# Mutating a minibinder against an anti-sigma factor antagonist

Our target was the anti-sigma factor antagonist from Solirubrobacter.

Target sequence: MAAIERFSTASRRIGETTHIEVHGELDCSTVPWLEGRMDAVLHDGHGPVVLDLSDLRFMDVSGLRLAVRLKARAQLHGVDLSLMEGPAPVERVFELTGMRPYVPRTARR

Starting minibinder: MTFKERVRALYEAIRRDKAEGREKAGELLKELVEHPKNEQQVEFVDLHVKWHVTYGIDGLEAFLKWWLENN

Folding the sequences together gives this model.
């Protein structure tokens, strides 16, 4: 119900690149909030975007599915969206699902 | 080779040898995530991931069969 308290985003510009920092928990209840935010960011389309998962406390398979869908959609529309590696709980989802070798991520800073 | 022909080849590879098919599925997924050519491929990526992560390689096989029958 109070998904906003479990989830937030912040925007930060580093050079030409916009970083969308994601905080809290990314699961089926909070995925719609991130999807809406990213749809708006990608529609504004002003240079490379990084989806920064490094501050997430938790992510499940619905979050993984969203991240991959966003990457593909951005690429189709000519927006360079990179997925930054998250902390151990997030990376474990990629590893346990067998998706780690097939979904490119950039290393954390 | 058309996209449908690529999907059929993947489906048949999985049926023949699941370990090799899983590797080929991952390679196709990686390509489509980085270089999708149209909205159909973006939707394919989304469903590919959904079925694979939810039900494993057997779920992916079922998805591919369905997709080939409906596309």
């Amino acid at each position: 119900m109070a998904a906003i308290e479990r989830f937030s985003t912040a925007s930060r510009r580093i050079g030409e690149t916009t970083h969308i920092e994601v905080h809290g928990e990314l699961d089926c209840s909070t995925v719609p909030w991130l999807e809406g935010r990213m749809d708006a960011v990608l529609h504004d389309g002003h240079g490379p975007v990084v989806l920064d998962l490094s501050d997430l406390r938790f992510m499940d398979v619905s979050g993984l599915r969203l991240a991959v869908r966003l990457k593909a959609r951005a690429q189709l529309h000519g927006v360079d969206l990179s997925l930054m590696e998250g902390p151990a709980p997030v990376e474990r989802v990629f590893e346990l699902t067998g998706m780690r070798p097939y979904v490119p991520r950039t290393a954390r800073r | 080779m058309t996209f449908k022909e690529r999907v059929r080849a993947l489906y048949e590879a999985i049926r023949r040898d699941k370990a090799e098919g899983r590797e080929k599925a991952g390679e196709l997924l990686k390509e489509l995530v980085e270089h999708p050519k149209n909205e159909q491929q973006v939707e394919f990526v989304d469903l590919h991931v959904k079925w694979h992560v939810t039900y494993g390689i057997d779920g992916l096989e079922a998805f591919l069969k369905w997709w080939l029958e409906n596309n």

Every structure here was predicted, and every outcome was inferred from those predictions rather than measured.

## 1. D46N

We began in the binder's third helix, where D46 formed salt bridges with target R65 and R69. The predicted effect of D46N was strongly negative, and the mutant could not be placed reliably on the target. Asparagine is about the size of aspartate but neutral, so the missing charge was the likely cause.

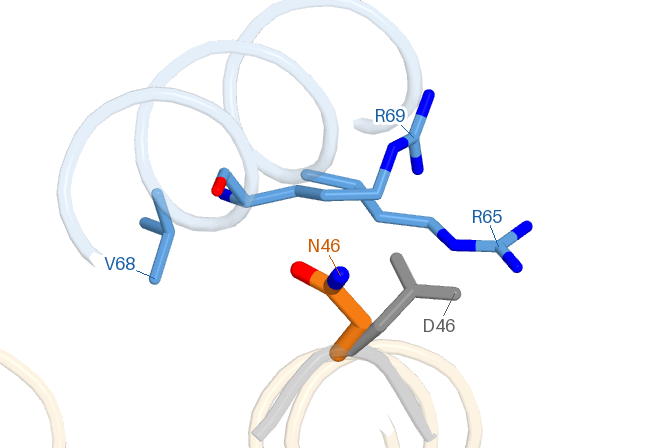
D46N laid onto the earlier pose, with the old side chain gray, the new one orange, and target R65, V68 and R69 blue. Only one of the repeated predictions is pictured each time, with dashes for its possible hydrogen bonds; the text counts only contacts that most of the models share.

## 2. P36M

Binder P36, a loop residue resting against target A72, Q75 and L76, became methionine. This mutant ranked far worse than the working design. Methionine touched the same residues, so those contacts offered no explanation; perhaps proline's rigid ring had helped shape the loop.

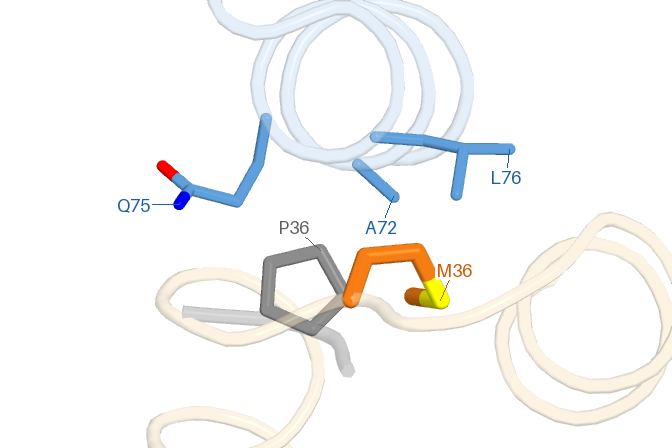
P36M beside target A72, Q75 and L76.

## 3. L29Y

In the binder's second helix, L29 lay against target M99 and Y102. With tyrosine there, the mutant scored below the working design. Both partners remained, and binder V45 even gained contact with target V68. The larger, more polar ring may simply have fitted less well.

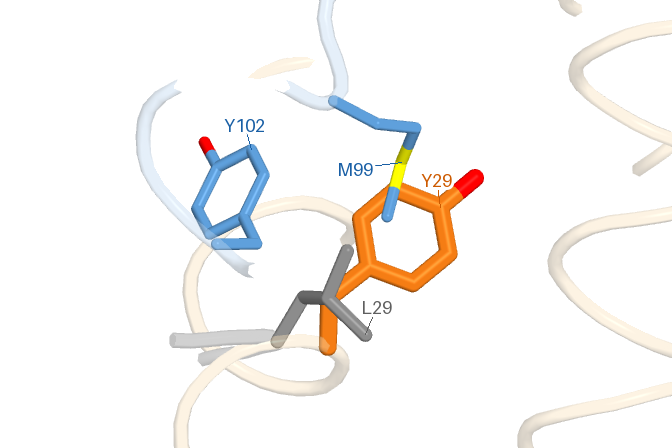
L29Y with target M99 and Y102.

## 4. P36V and V49Q

Here P36V changed the loop beside target A72, Q75 and L76, while V49Q replaced a third-helix valine touching target R65 and V68. The pair was expected to hurt badly. The side chains kept their partners, and the glutamine also reached target M99. A polar amide in greasy surroundings could have been costly, but so could losing the proline.

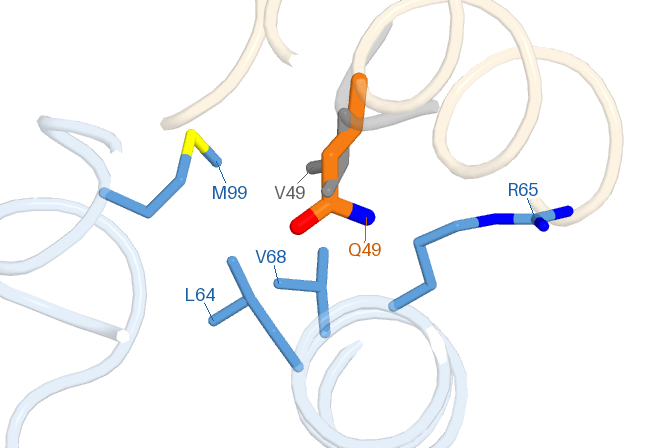
V49Q among target L64, R65, V68 and M99.

## 5. E23F and V53N

E23F altered a second-helix position with no lasting target contact, and V53N a third-helix valine nestled against target V61, T97 and M99. The mutant scored far below the working design, and no trustworthy binding arrangement emerged. Asparagine on that largely hydrophobic patch was a plausible culprit, although it was not tested alone.

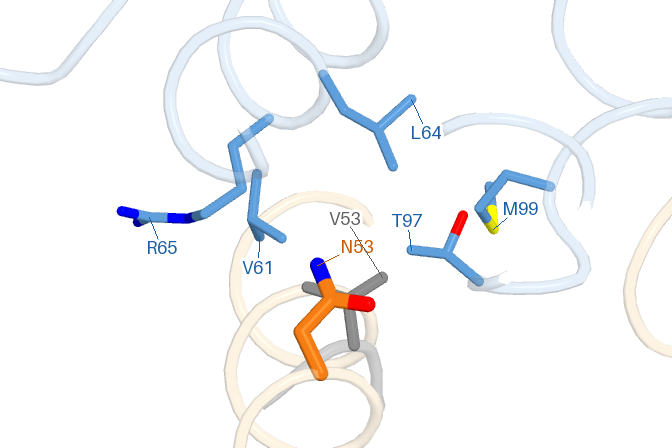
V53N near target V61, L64, R65, T97 and M99.

## 6. V49W

What about tryptophan at binder V49, the neighbour of target R65 and V68? It ranked far worse. The ring lay against target M99 and Y102 instead, while binder L29 lost target M99 and binder V42 lost target R73. Its bulk apparently disturbed the surrounding fit, so being hydrophobic was not enough.

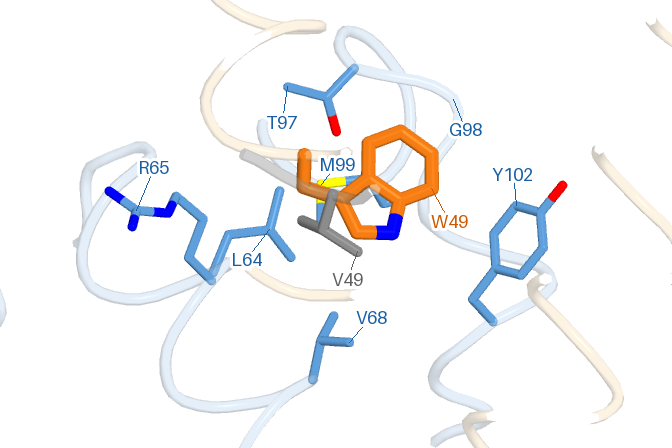
V49W amid target residues including R65, V68, M99 and Y102.

## 7. F3L

Over in the binder's first helix, F3 made no consistent contact with the target. The predicted effect of F3L was positive, and this mutant became the working design. Leucine made no consistent contact either, but binder D46 now packed against target R65 in addition to their salt bridge. The benefit may have come indirectly, through a small adjustment of the helices.

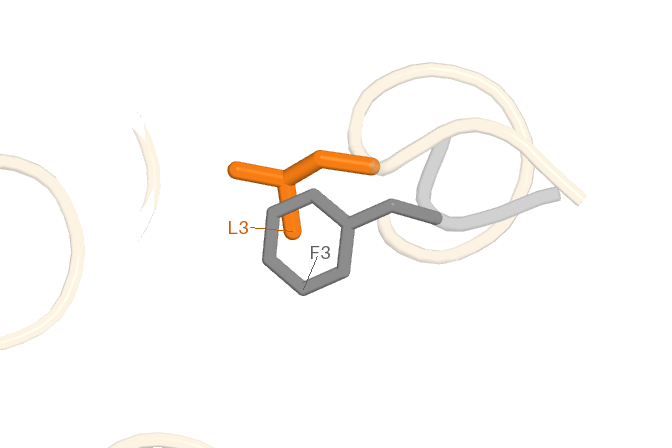
F3L, with no target residue near enough to draw.

## 8. V33K

With F3L in place, we turned to binder V33, which leaned on target K71 from the second helix. V33K was expected to hurt severely, and it left the binder's placement uncertain. A long, positively charged side chain probably sat poorly beside the target's own lysine.

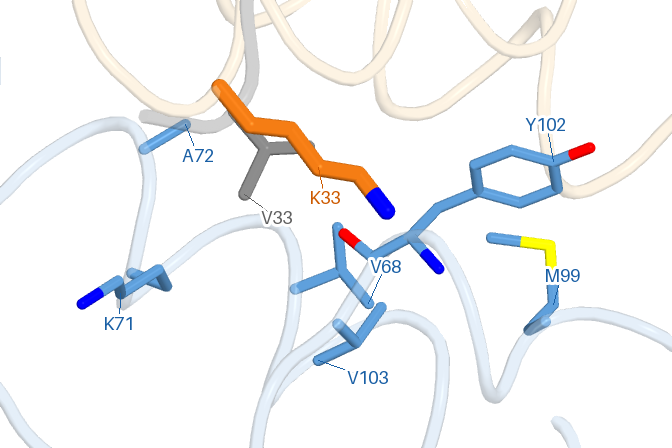
V33K overlaid on the earlier pose, near target V68, K71, A72 and Y102.

## 9. V33F

That same valine beside target K71 next became phenylalanine, and the mutant ranked far below the working design. The ring met target V68 and Y102 in place of K71. Binder E39 gained a salt bridge to target R73, while binder D46 lost its packing on target R65. Together, lysine and phenylalanine suggested that this site had little room for anything large.

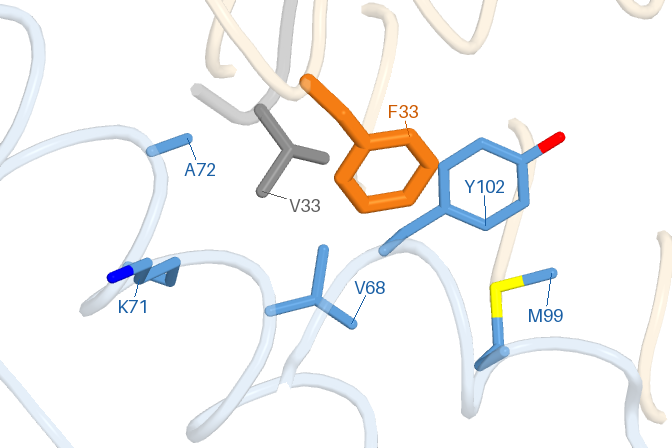
V33F among target V68, K71, A72, M99 and Y102.

## 10. E23I

Binder E23, which had no regular partner on the target, became isoleucine. The predicted effect was neutral, and the mutation was not kept. Isoleucine found no partner either, which probably explained the tolerance.

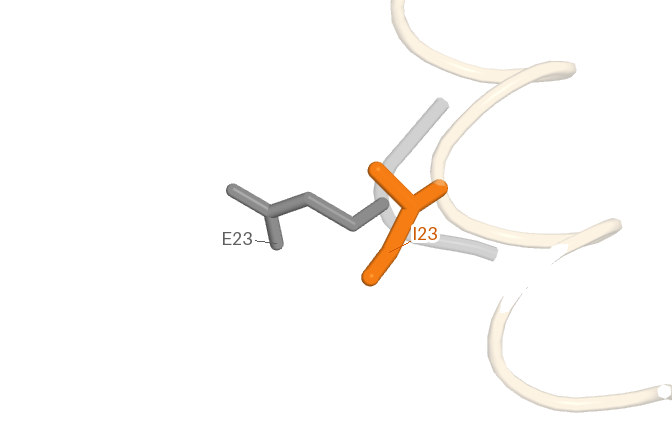
E23I, with no target residue within drawing distance.

## 11. V53M

In the working design, binder V53 touched target V61 and T97. Swapping it for methionine made the design rank worse. The longer chain contacted target V61, L64 and M99 but gave up T97, and binder D46 stopped packing against target R65. Compact valine seemed to suit this patch better.

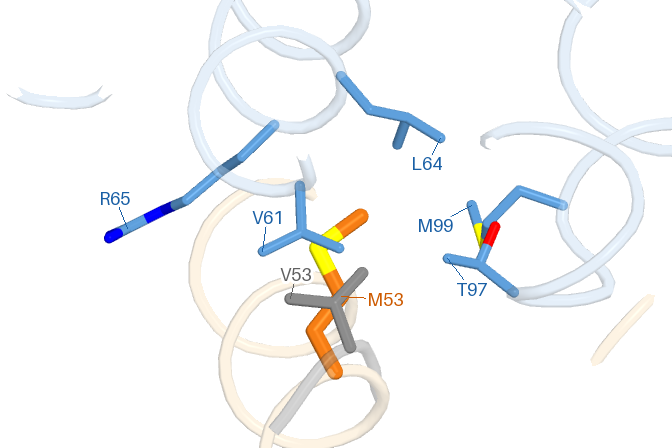
V53M against target V61, L64, R65, T97 and M99.

## 12. V49S and V53I

Two binder valines changed together: V49, on target R65 and V68, became serine, and V53, on target V61 and T97, became isoleucine. The predicted effect was sharply negative. Serine retained only V68, while isoleucine touched target V61, L64 and R65. Thinner packing at 49, extra bulk at 53, or both could have been responsible.

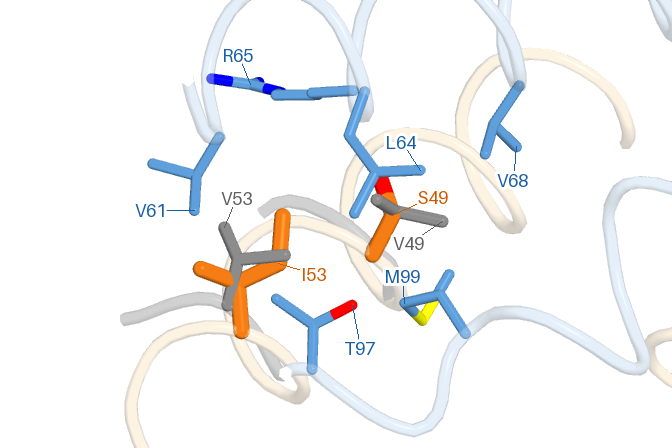
V49S and V53I with target V61, L64, R65, V68, T97 and M99.

## 13. E39N and V53Q

E39N replaced a third-helix glutamate lying against target L76, and V53Q replaced the valine on target V61 and T97. This combination scored far below the working design and gave no dependable model of the complex. Again an amide faced the hydrophobic patch, though losing the glutamate may also have mattered.

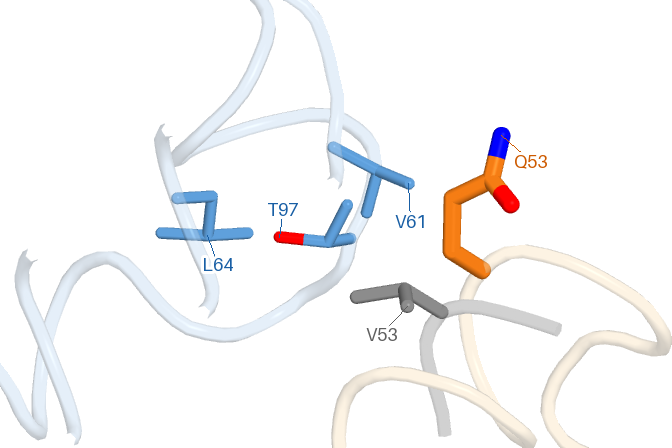
V53Q beside target V61, L64 and T97.

## 14. K50E

Binder K50, in the third helix, lay against target R65, positive beside positive. K50E reversed that charge. The ranking hardly moved, so lysine stayed. Glutamate did form a salt bridge with R65, but binder D46 lost its packing there and binder V53 lost target T97. Those losses may have cancelled the gain.

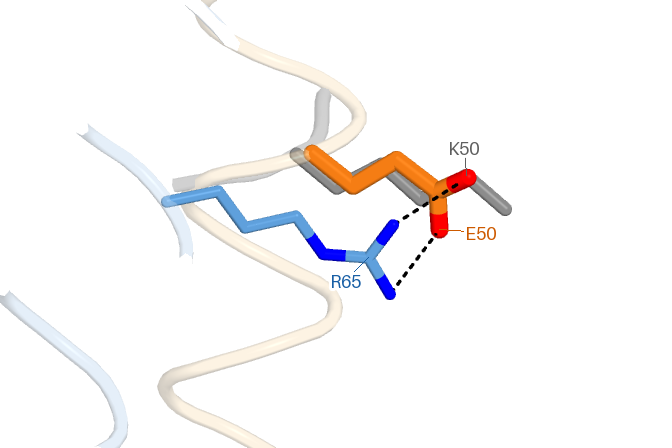
K50E next to target R65.

## 15. K30I and H52T

K30I changed a second-helix lysine resting on target Y102. H52T replaced a third-helix histidine that touched target M99 and hydrogen-bonded to the backbone of target T97. The mutant scored about level with the working design and was set aside.

Isoleucine kept Y102, whereas threonine had no lasting contact. Elsewhere, binder E39 gained a salt bridge to target R73 and binder V53 reached target M99, while binder V42, D46 and V49 each lost some packing. It looked like an even trade.

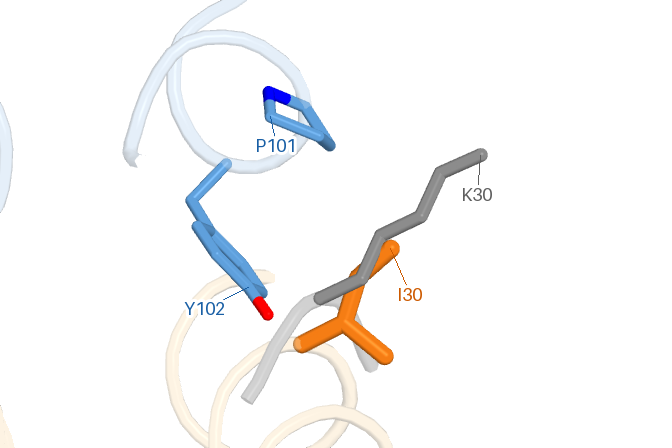
K30I beside target P101 and Y102.

## 16. G26Y and D46Q

Binder G26, in the second helix, only grazed target Y102; binder D46 paired with target R65 and R69. Together, G26Y and D46Q were expected to hurt greatly, and no convincing placement was found. As with D46N, the lost charge was a likely reason, though tyrosine could also have crowded the space around the former glycine.

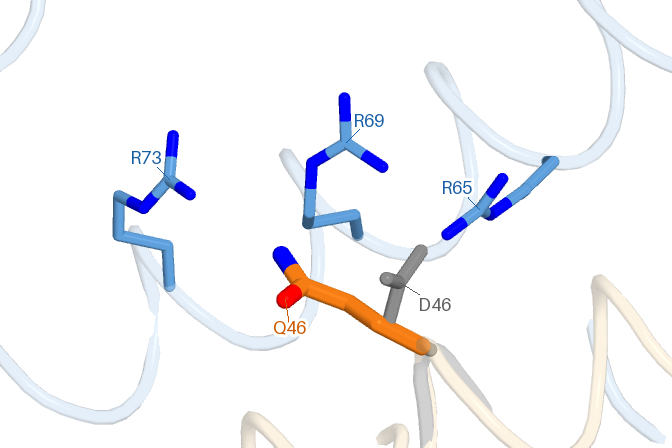
D46Q superimposed on the earlier pose, with target R65, R69 and R73.

## 17. N38D and L47Q

N38D changed a loop residue that brushed target L76, and L47Q a third-helix residue without a consistent target contact. The mutant ranked better, and both mutations joined the working design.

Aspartate still only brushed L76, and glutamine just reached target R65. Binder E39 gained a salt bridge to target R73 and binder V53 gained target M99, while binder E39 and V42 left target L76 and binder D46 lost its packing on R65. Extra negative charge near an arginine-rich surface may have helped, but neither mutation was tested alone.

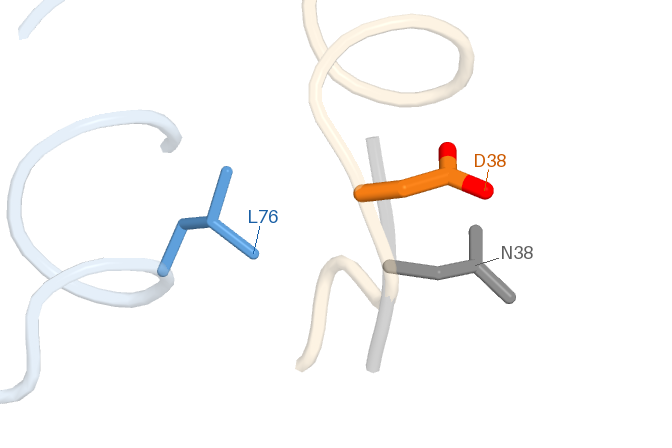
N38D alongside target L76.

## The resulting design

The best design overall carried F3L, N38D and L47Q. It ranked better than the start, and its interface was predicted with confidence.

Final sequence: MTLKERVRALYEAIRRDKAEGREKAGELLKELVEHPKDEQQVEFVDQHVKWHVTYGIDGLEAFLKWWLENN

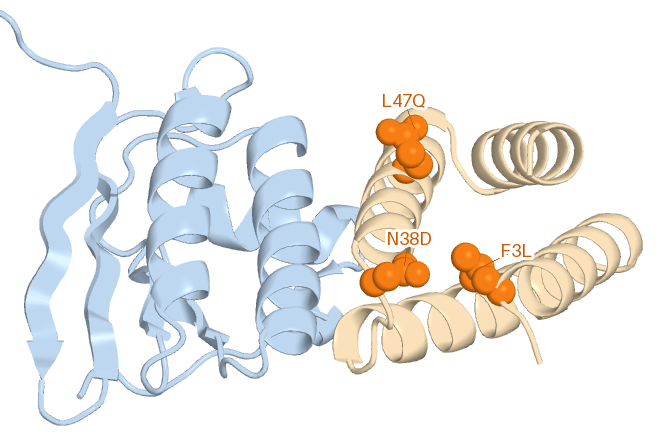
The whole final complex, with the target pale blue, the binder pale orange and side chains that differ from the start as orange spheres.

## What this target wanted

So what did the predictions favor? First, a negative charge at binder position 46, facing target R65 and R69. Binder E39 added a salt bridge to target R73, although that bridge also appeared in mutants that did not improve.

Second, they favored modestly sized nonpolar side chains on the binder: L29 against target M99 and Y102, V33 against target K71, V49 against target V68 and M99, and V53 against target V61, L64, T97 and M99. Proline was preferred at binder position 36, beside target A72, Q75 and L76.

The predictions argued against neutralizing binder D46, replacing P36, or adding bulk at 29, 33, 49 or 53. Polar residues at 49 and 53 also looked unfavorable, though they were tried only in double mutants. The predicted gains came from leaving those central residues intact and changing positions at the edge of the interface or away from it.